# Shaping a minibinder for a DUF7148 domain

The starting design is a 78-residue minibinder that lays its first strand alongside a strand of its target, a DUF7148 domain-containing protein from fabids. All structures and binding effects described here are computed rather than measured.

Target sequence: MAVPVAKASAGNYGPTDDAEDGVSLGTMVLPLNTDLQRFESLLFQWANSLCQGANLPLPVPLRVDKIPGGARLGFITVGDGKTEVLVYIDCLVFPATDNSAPIFRAIRNGPLKDKEPPGEPRIMRSLLGALKKSVEIASV

Starting design: GKLTDEELAQKIYKEARKFVKKPGKPVRNFFVGLDPDEPDVDYIADVVYNKKKKIYKIVIIRYKGDEEATATVEVPEQ

Here is the predicted structure of the unmutated complex.
């Protein structure tokens, strides 16, 4: 059963603290020449490779959902025979505006957002590598 | 050439300060672009504003393979 995905675009994570309820985990300013559709696709491929248990052992299972602007990494919790995602990381691309270059953000959110989930530092190290490659590949 | 910690901190400050929302609330893992002279070195920074001191504390982590080096630079508010 898929968890309903709220729109995870720039509108969900506005520039002010009053509008943003997540915990910022990572930020990168992207080059102006970045092909953002390709960059988003590469991020989703990376997220899938994490969830399939590729080269990064993690203490809890992940699910990945493709969302507008990027990917959601949900940390799966099993309780009373039910699975649920109470904390997740949204990996989002915000397009350039008149006043800014495109921006990548990783944001932890969900009911348990104030506690670091197991494996998050390993995920963030893996994300750094994926961002580096994705910028290289998606450069025009 | 290789960027000094101070040069890197200034680059980080200029790009990261707009993401610092509240004094004491860090911008964690601000990903800094590659140094073209050291393509195997990755840079990550944590940035926090100290309102009492009017400084940005910038903790820079350099990664080269499995090696990690950390530097802390304080940048006065400008």
């Amino acid at each position: 059963m898929a968890v309903p995905v709220a729109k995870a675009s720039a509108g969900n994570y506005g520039p002010t603290d009053d509008a943003e309820d997540g915990v910022s985990l990572g930020t990168m300013v992207l080059p102006l020449n970045t092909d953002l559709q390709r960059f988003e696709s590469l991020l989703f491929q990376w997220a899938n490779s994490l969830c399939q248990g590729a080269n990064l052992p993690l203490p809890v299972p992940l699910r990945v959902d493709k969302i507008p602007g990027g990917a959601r990494l949900g940390f799966i919790t099993v309780g009373d025979g039910k699975t649920e995602v109470l904390v997740y990381i949204d990996c989002l691309v915000f397009p350039a505006t008149d006043n800014s270059a495109p921006i990548f953000r990783a944001i932890r959110n969900g009911p348990l957002k104030d506690k670091e989930p197991p494996g998050e530092p390993r995920i963030m190290r893996s994300l750094l590598g994926a961002l580096k490659k994705s910028v290289e590949i998606a450069s025009v | 050439g290789k960027l000094t910690d101070e040069e890197l901190a200034q680059k980080i400050y200029k790009e990261a300060r707009k993401f610092v929302k509240k004094p004491g609330k860090p911008v964690r893992n601000f990903f800094v672009g590659l140094d073209p002279d050291e393509p195997d070195v990755d840079y990550i920074a944590d940035v926090v504003y100290n309102k009492k001191k009017k400084i940005y504390k910038i903790v820079i982590i350099r990664y080269k393979g499995d090696e990690e080096a950390t530097a802390t630079v304080e940048v006065p508010e400008q």

Target residues are always marked "target"; all others belong to the binder. Arg28, Asn29 and Phe31 hydrogen-bond to the backbone of target Leu25 through Thr27, while Phe19, on the binder's first helix, rests on target Thr27 and Ile103. Phe31, Leu34, Asp42, Ile44 and Tyr63 meet a helical surface bearing target Arg125, Leu128, Leu131 and Lys132. Each mutant is made from and compared with the current lead, initially this design.

## The paired strands and the adjoining loop

Glu15 grazes target Val29, and Arg28 shares a backbone hydrogen bond with target Gly26. After Glu15Tyr/Arg28Met, does the modelled binder attach better?

Prediction: No, it attaches less well. No reliable pose emerges, and the effects of the two mutations cannot be separated.

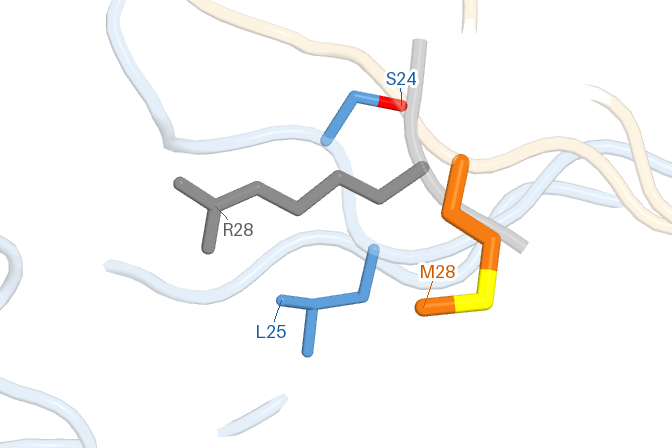
Arg28Met near target Ser24 and Leu25, with the old side chain gray, the new one orange and target residues blue. Each close-up shows one of several predicted models, with close polar atoms joined by dashes; some don't hold up in repeat predictions, and the text doesn't count them.

Lys18 brushes target Ser100, and Leu34 lies against target Lys132. Would Lys18Arg/Leu34Phe hurt the predicted grip?

Prediction: No, it would improve it, and this mutant becomes the current lead. Arg18 hydrogen-bonds to target Ser100, Phe34 covers target Met28, Leu131 and Lys132, and Phe19 gains target Val29. The new bond, the broader nonpolar contact or both may help.

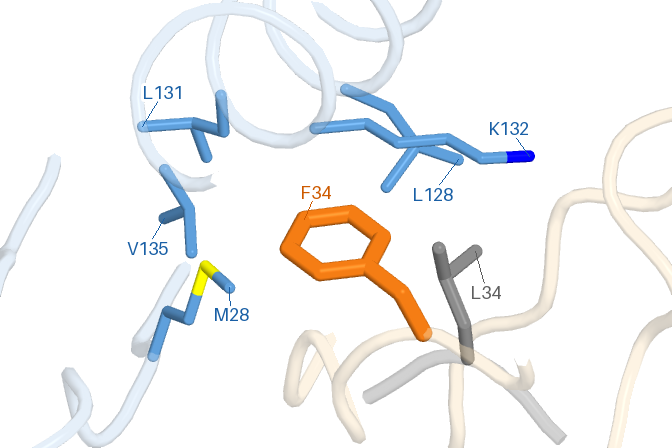
Leu34Phe beside target Met28, Leu131 and Lys132.

Phe30, in the first strand, rests on target Thr27 and Val29. What's the verdict on Phe30Leu?

Prediction: Unfavourable, with far weaker binding. The mutant cannot be placed with confidence, suggesting that this arrangement of the interface relies on the broad aromatic ring.

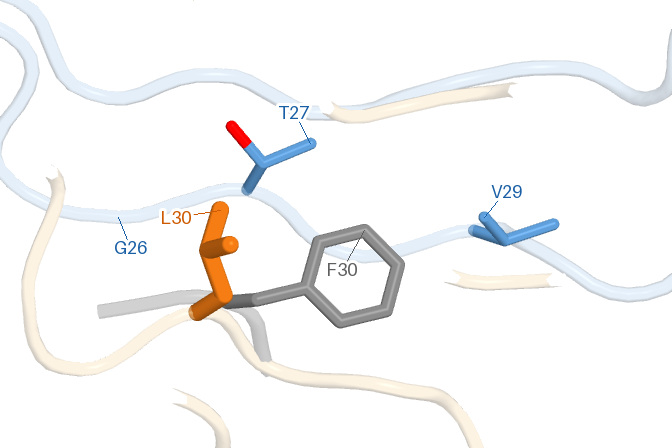
Phe30Leu beside target Gly26, Thr27 and Val29.

Phe31 bonds to the backbone of target Thr27 and fills a hydrophobic patch including target Met28, Phe104, Leu128 and Leu131. Phe34 covers target Met28, Leu131 and Lys132, while Tyr43 has no lasting contact. After Phe31Leu/Phe34Ile/Tyr43Glu, is the binder expected to bind more or less avidly?

Prediction: More avidly, it seems, and all three mutations are kept. The binder shifts: Leu31 and Ile34 make no stable contact, Glu43 skims target Leu128, and Asn29 loses its hydrogen bonds to the target. Arg28 now bonds to the backbone of target Thr27, and Phe30 takes over the hydrophobic patch. The new strand alignment may explain the gain, but no single mutation can be credited.

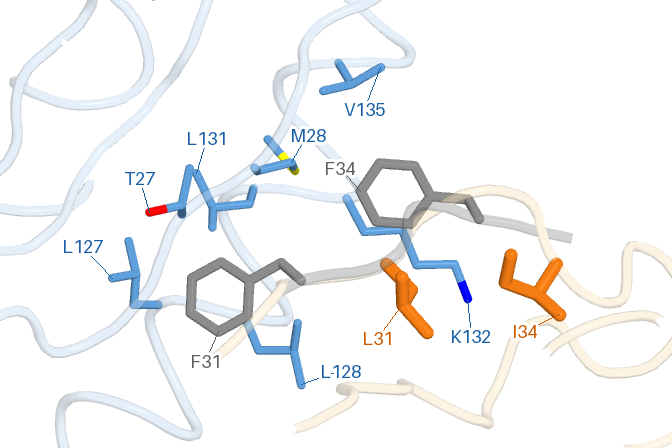
Phe31Leu/Phe34Ile near target Met28, Leu128, Leu131 and Lys132.

## The hydrophobic patch and its surroundings

Phe19 touches target Val29 and Ile103, and loop residue Asp40 just reaches target Lys132. Is Phe19Tyr/Asp40Glu tolerated without loss of predicted affinity?

Prediction: No, much affinity is lost. Both changes are chemically modest, and with the pose uncertain, contacts offer no explanation.

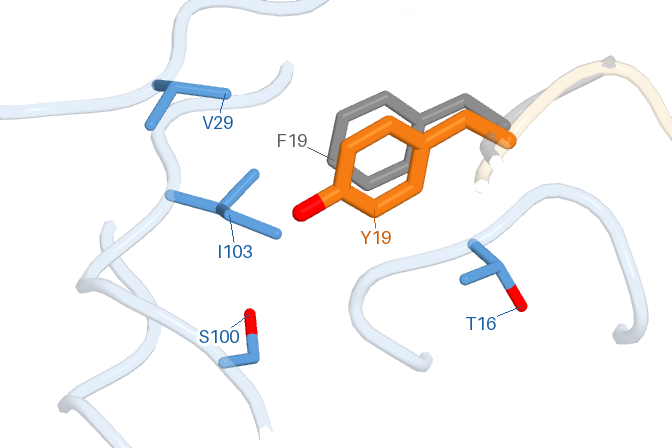
Phe19Tyr overlaid on the earlier pose, near target Val29 and Ile103.

Phe30 now sits among target Met28, Phe104, Met124, Leu128 and Leu131, with a backbone bond to target Thr27. Should Phe30Leu be avoided in this setting?

Prediction: Yes, binding drops sharply, and no convincing pose is found. With Leu31 disengaged, a leucine at position 30 may be too small to cover the patch alone.

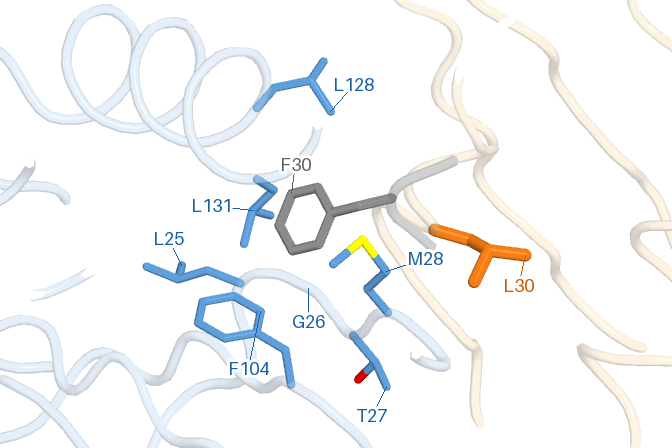
Phe30Leu overlaid on the earlier pose, among target Met28, Phe104, Leu128 and Leu131.

Lys2, near the amino terminus, makes no sustained contact with the target. After Lys2Glu, does the modelled binder attach better?

Prediction: No, it attaches less well. Glu2 also stays clear of the target, so contacts do not explain the cost of this charge reversal.

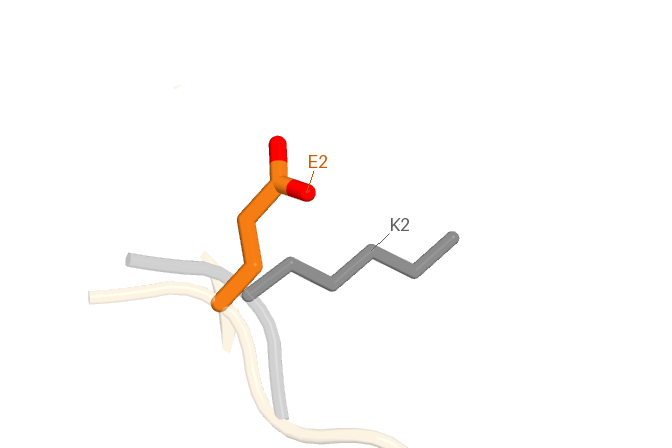
Lys2Glu, with the old binder overlaid on the new pose and no target residue close enough to draw.

Phe30 occupies the patch, Leu31 has no regular partner, and Ile44, in the second strand, touches target Leu128. Would Phe30Tyr/Leu31Trp/Ile44Trp hurt the predicted grip?

Prediction: Yes, it would greatly weaken binding. The pose becomes unreliable. Three larger side chains may crowd the interface, though none can be singled out.

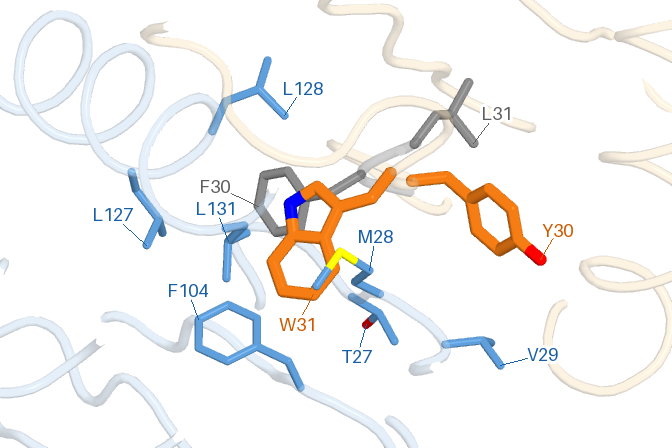
Phe30Tyr/Leu31Trp overlaid on the earlier pose, near target Met28, Phe104 and Leu128.

## Around target Thr27 and Met28

In the first strand, Val27 has no consistent contact and Asn29 only brushes target Thr27. What's the verdict on Val27Tyr/Asn29Met?

Prediction: Favourable, with greatly improved binding, and both mutations join the current lead. Tyr27 and Met29 press against target Thr27, Tyr27 also hydrogen-bonds to it, and Phe30 gains target Leu127. Threonine offers both a methyl and a hydroxyl, so this mix of packing and polar bonding probably suits it.

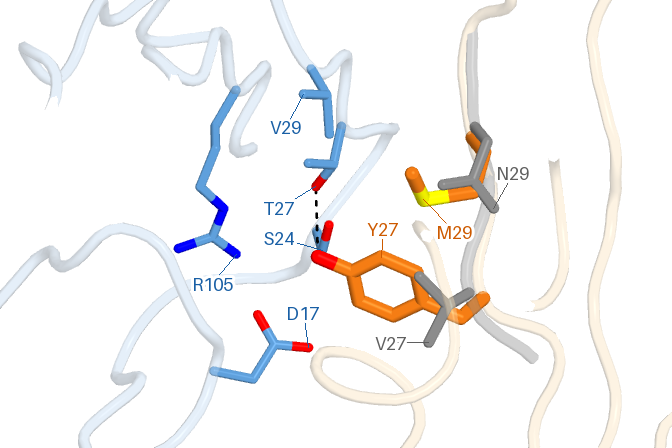
Val27Tyr/Asn29Met near target Asp17, Ser24, Thr27 and Val29.

Phe19 now lies against target Thr16, Thr27 and Val29. After Phe19Tyr alone, is the binder expected to bind more or less avidly?

Prediction: Less avidly, it seems. Tyr19 keeps both threonines but trades target Val29 for target Ile103, and Phe30 loses target Leu127. Accommodating the hydroxyl may nudge the ring and disturb packing elsewhere.

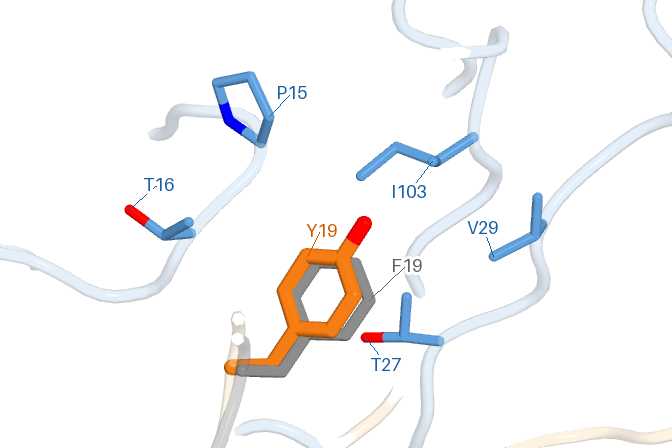
Phe19Tyr among target Thr16, Thr27, Val29 and Ile103.

Glu15 touches target Val29, Arg28 pairs with the strand at target Gly26 and Thr27, and loop residue Val32 meets target Met28 and Val135. Is Glu15Leu/Arg28Tyr/Val32Phe tolerated without loss of predicted affinity?

Prediction: No, affinity falls steeply, and no trustworthy pose remains. Losing the arginine or crowding the loop could contribute, but this mutant does not isolate a cause.

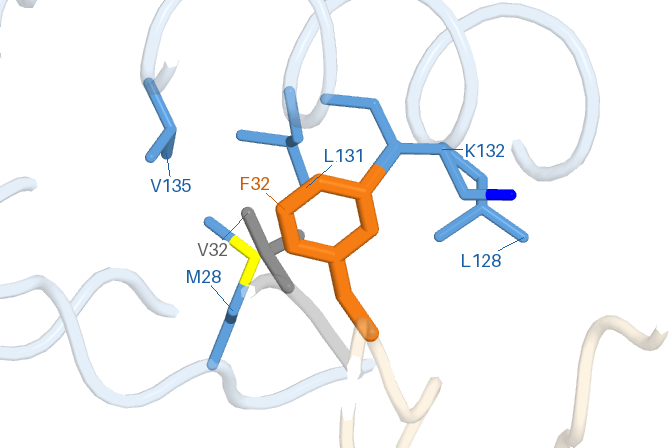
Val32Phe near target Met28, Leu131 and Val135.

Phe30, now preceded by Tyr27 and Met29, spans the patch from target Met28, Phe104 and Ala106 to target Met124, Leu127, Leu128 and Leu131. Should Phe30Leu be avoided in this setting?

Prediction: No, it boosts binding and enters the current lead. Leu30 keeps the backbone bond to target Thr27 and still touches target Met28, Phe104 and Leu128. Leu31 now engages target Met28, Leu128 and Leu131, although Val32 loses its contacts and Asp42 its packing against target Arg125. The two leucines appear to share the patch, perhaps because Tyr27 and Met29 now steady the strand. A mutation's effect can thus reverse when its neighbours change.

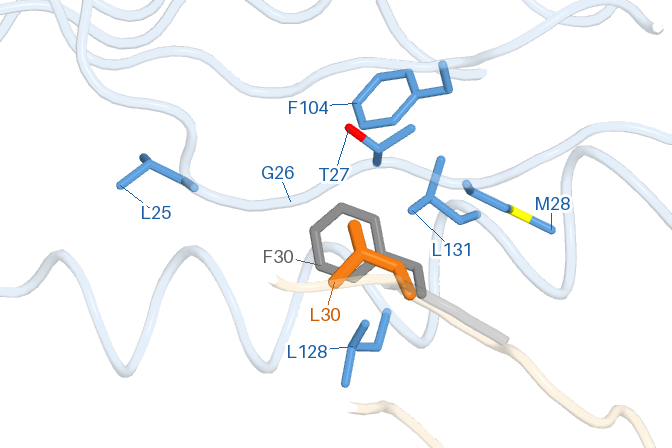
Phe30Leu among target Thr27, Met28, Phe104 and Leu128.

## The first strand and first helix

Glu15 rests on target Val29, while Tyr27 touches target Asp17 and Ser24 and hydrogen-bonds to target Thr27. After Glu15Phe/Tyr27Pro, does the modelled binder attach better?

Prediction: No, it attaches far less well, with no dependable pose. Proline removes the phenol group and fits strands poorly, making it a plausible cause, but Phe15 may also contribute.

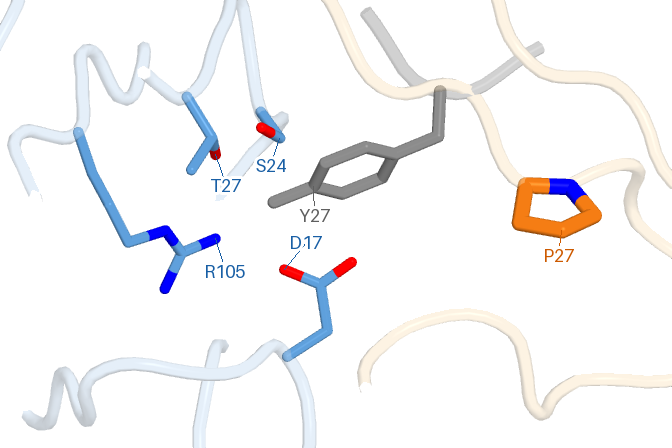
Tyr27Pro overlaid on the earlier pose, near target Asp17, Ser24 and Thr27.

Arg28 lies over target Gly26 and bonds, backbone to backbone, with target Thr27. Would Arg28Glu hurt the predicted grip?

Prediction: Yes, it would severely weaken binding, and the pose is unresolved. Glutamate could form the same backbone bond, so arginine's charge or length probably matters, even without a salt bridge to the target.

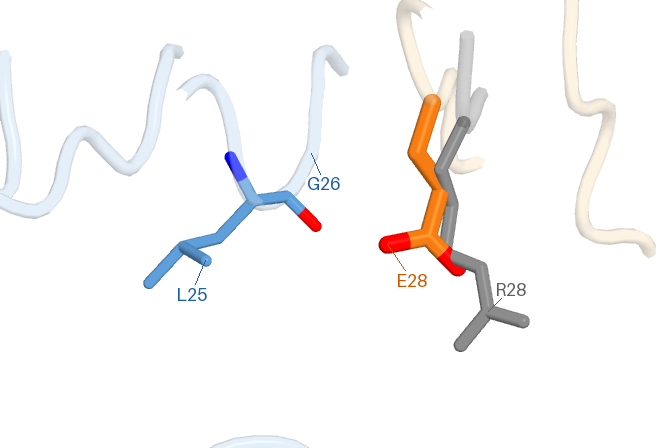
Arg28Glu beside target Leu25 and Gly26.

Glu15 reaches from the first helix to target Val29. What's the verdict on Glu15Leu alone?

Prediction: Neutral. Binding is about unchanged, and the current lead keeps Glu15. Leu15 still touches target Val29, and contacts gained by Phe19 and Val32 may offset those lost by Leu30 and Leu31. This points toward the other two mutations as the trouble in Glu15Leu/Arg28Tyr/Val32Phe, although that mutant has a different parent.

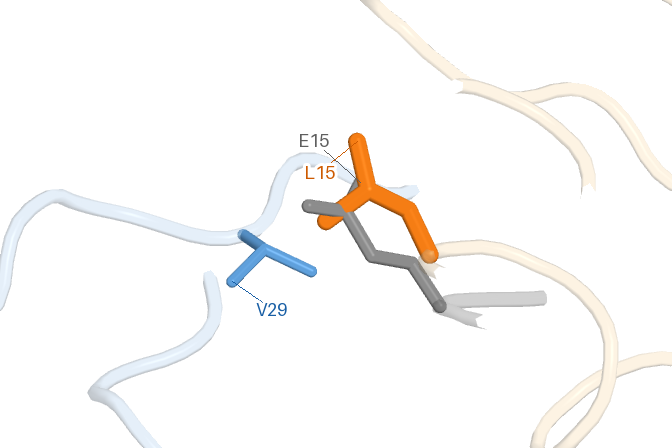
Glu15Leu beside target Val29.

## Along the target helix

Arg28 pairs with the target strand, Tyr63 in the third strand leans on target Arg125 and Leu128, and Gly65 grazes target Arg125. After Arg28Asn/Tyr63Ser/Gly65Pro, is the binder expected to bind more or less avidly?

Prediction: Far less avidly, it seems, and its placement is uncertain. Shortening two contacting side chains and stiffening a loop could each play a part.

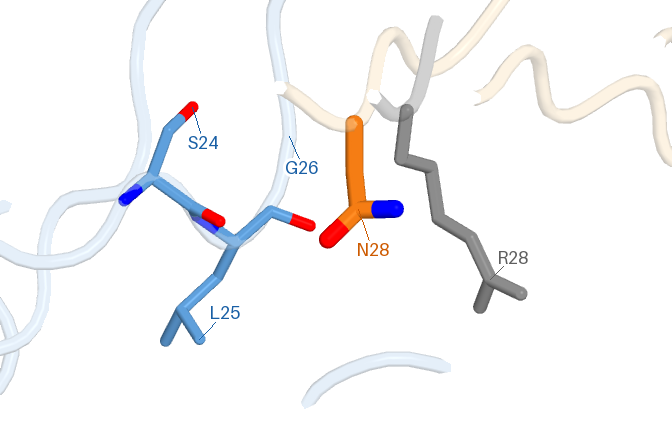
Arg28Asn near target Ser24, Leu25 and Gly26.

Leu31 nestles against target Met28, Leu128, Leu131 and Lys132, while Gly65 just reaches target Arg125. Is Leu31Met/Gly65Ile tolerated without loss of predicted affinity?

Prediction: No, the loss is large. Met31 holds none of leucine's contacts, and Ile65 still only skims target Arg125. The lost packing may be responsible, as may strain from replacing a flexible loop glycine.

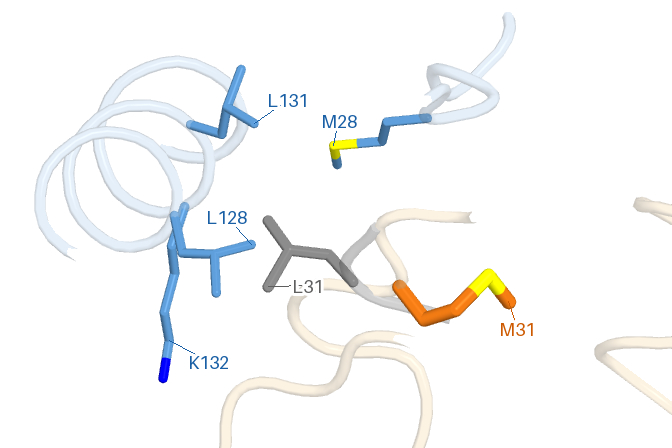
Leu31Met near target Met28, Leu128, Leu131 and Lys132.

## What this target wants from a binder

The best design carries Lys18Arg/Val27Tyr/Asn29Met/Phe30Leu/Phe31Leu/Leu34Ile/Tyr43Glu. Its interface is confidently modelled, and it is predicted to bind far better than the starting design.

Final design: GKLTDEELAQKIYKEARRFVKKPGKPYRMLLVGIDPDEPDVDEIADVVYNKKKKIYKIVIIRYKGDEEATATVEVPEQ

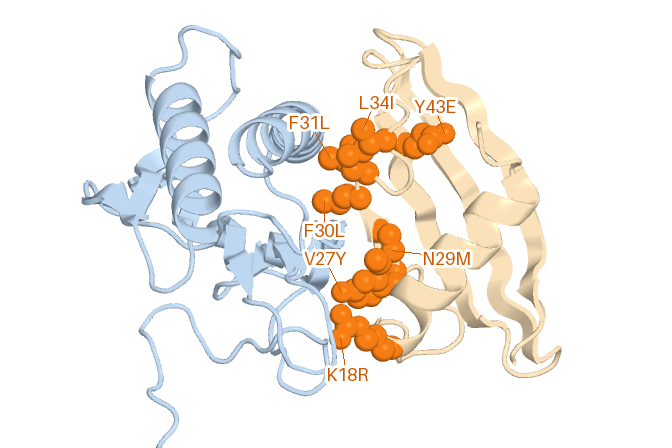
The whole final complex, with the target pale blue, the binder pale orange and side chains that differ from the start as orange spheres.

The predictions favour a binder strand that pairs with the backbone of target Thr27 through positions 28 and 30, with arginine at 28. Tyrosine at 27 and methionine at 29 together supply a hydrogen bond and packing around that threonine. Positions 30 and 31 need hydrophobic side chains to cover the patch around target Met28, Phe104, Leu128 and Leu131. Two leucines are favoured once Tyr27 and Met29 are present, whereas earlier designs prefer phenylalanine at 30.

Around this core, Phe19 offers a nonpolar ring, Ile44 and Tyr63 cover target Leu128, and acidic Asp42 forms salt bridges with target Arg125 and Lys132. That lysine also hydrogen-bonds to the backbone of Pro39 and Val41. Position 15 accepts glutamate or leucine.

The predictions argue against tyrosine at 19 and glutamate at 28 or 2. Less certainly, because the evidence comes from combined mutations, they also discourage other replacements of Arg28, proline at 27, larger aromatics at the patch, and changes to Leu31, Tyr63 or Gly65.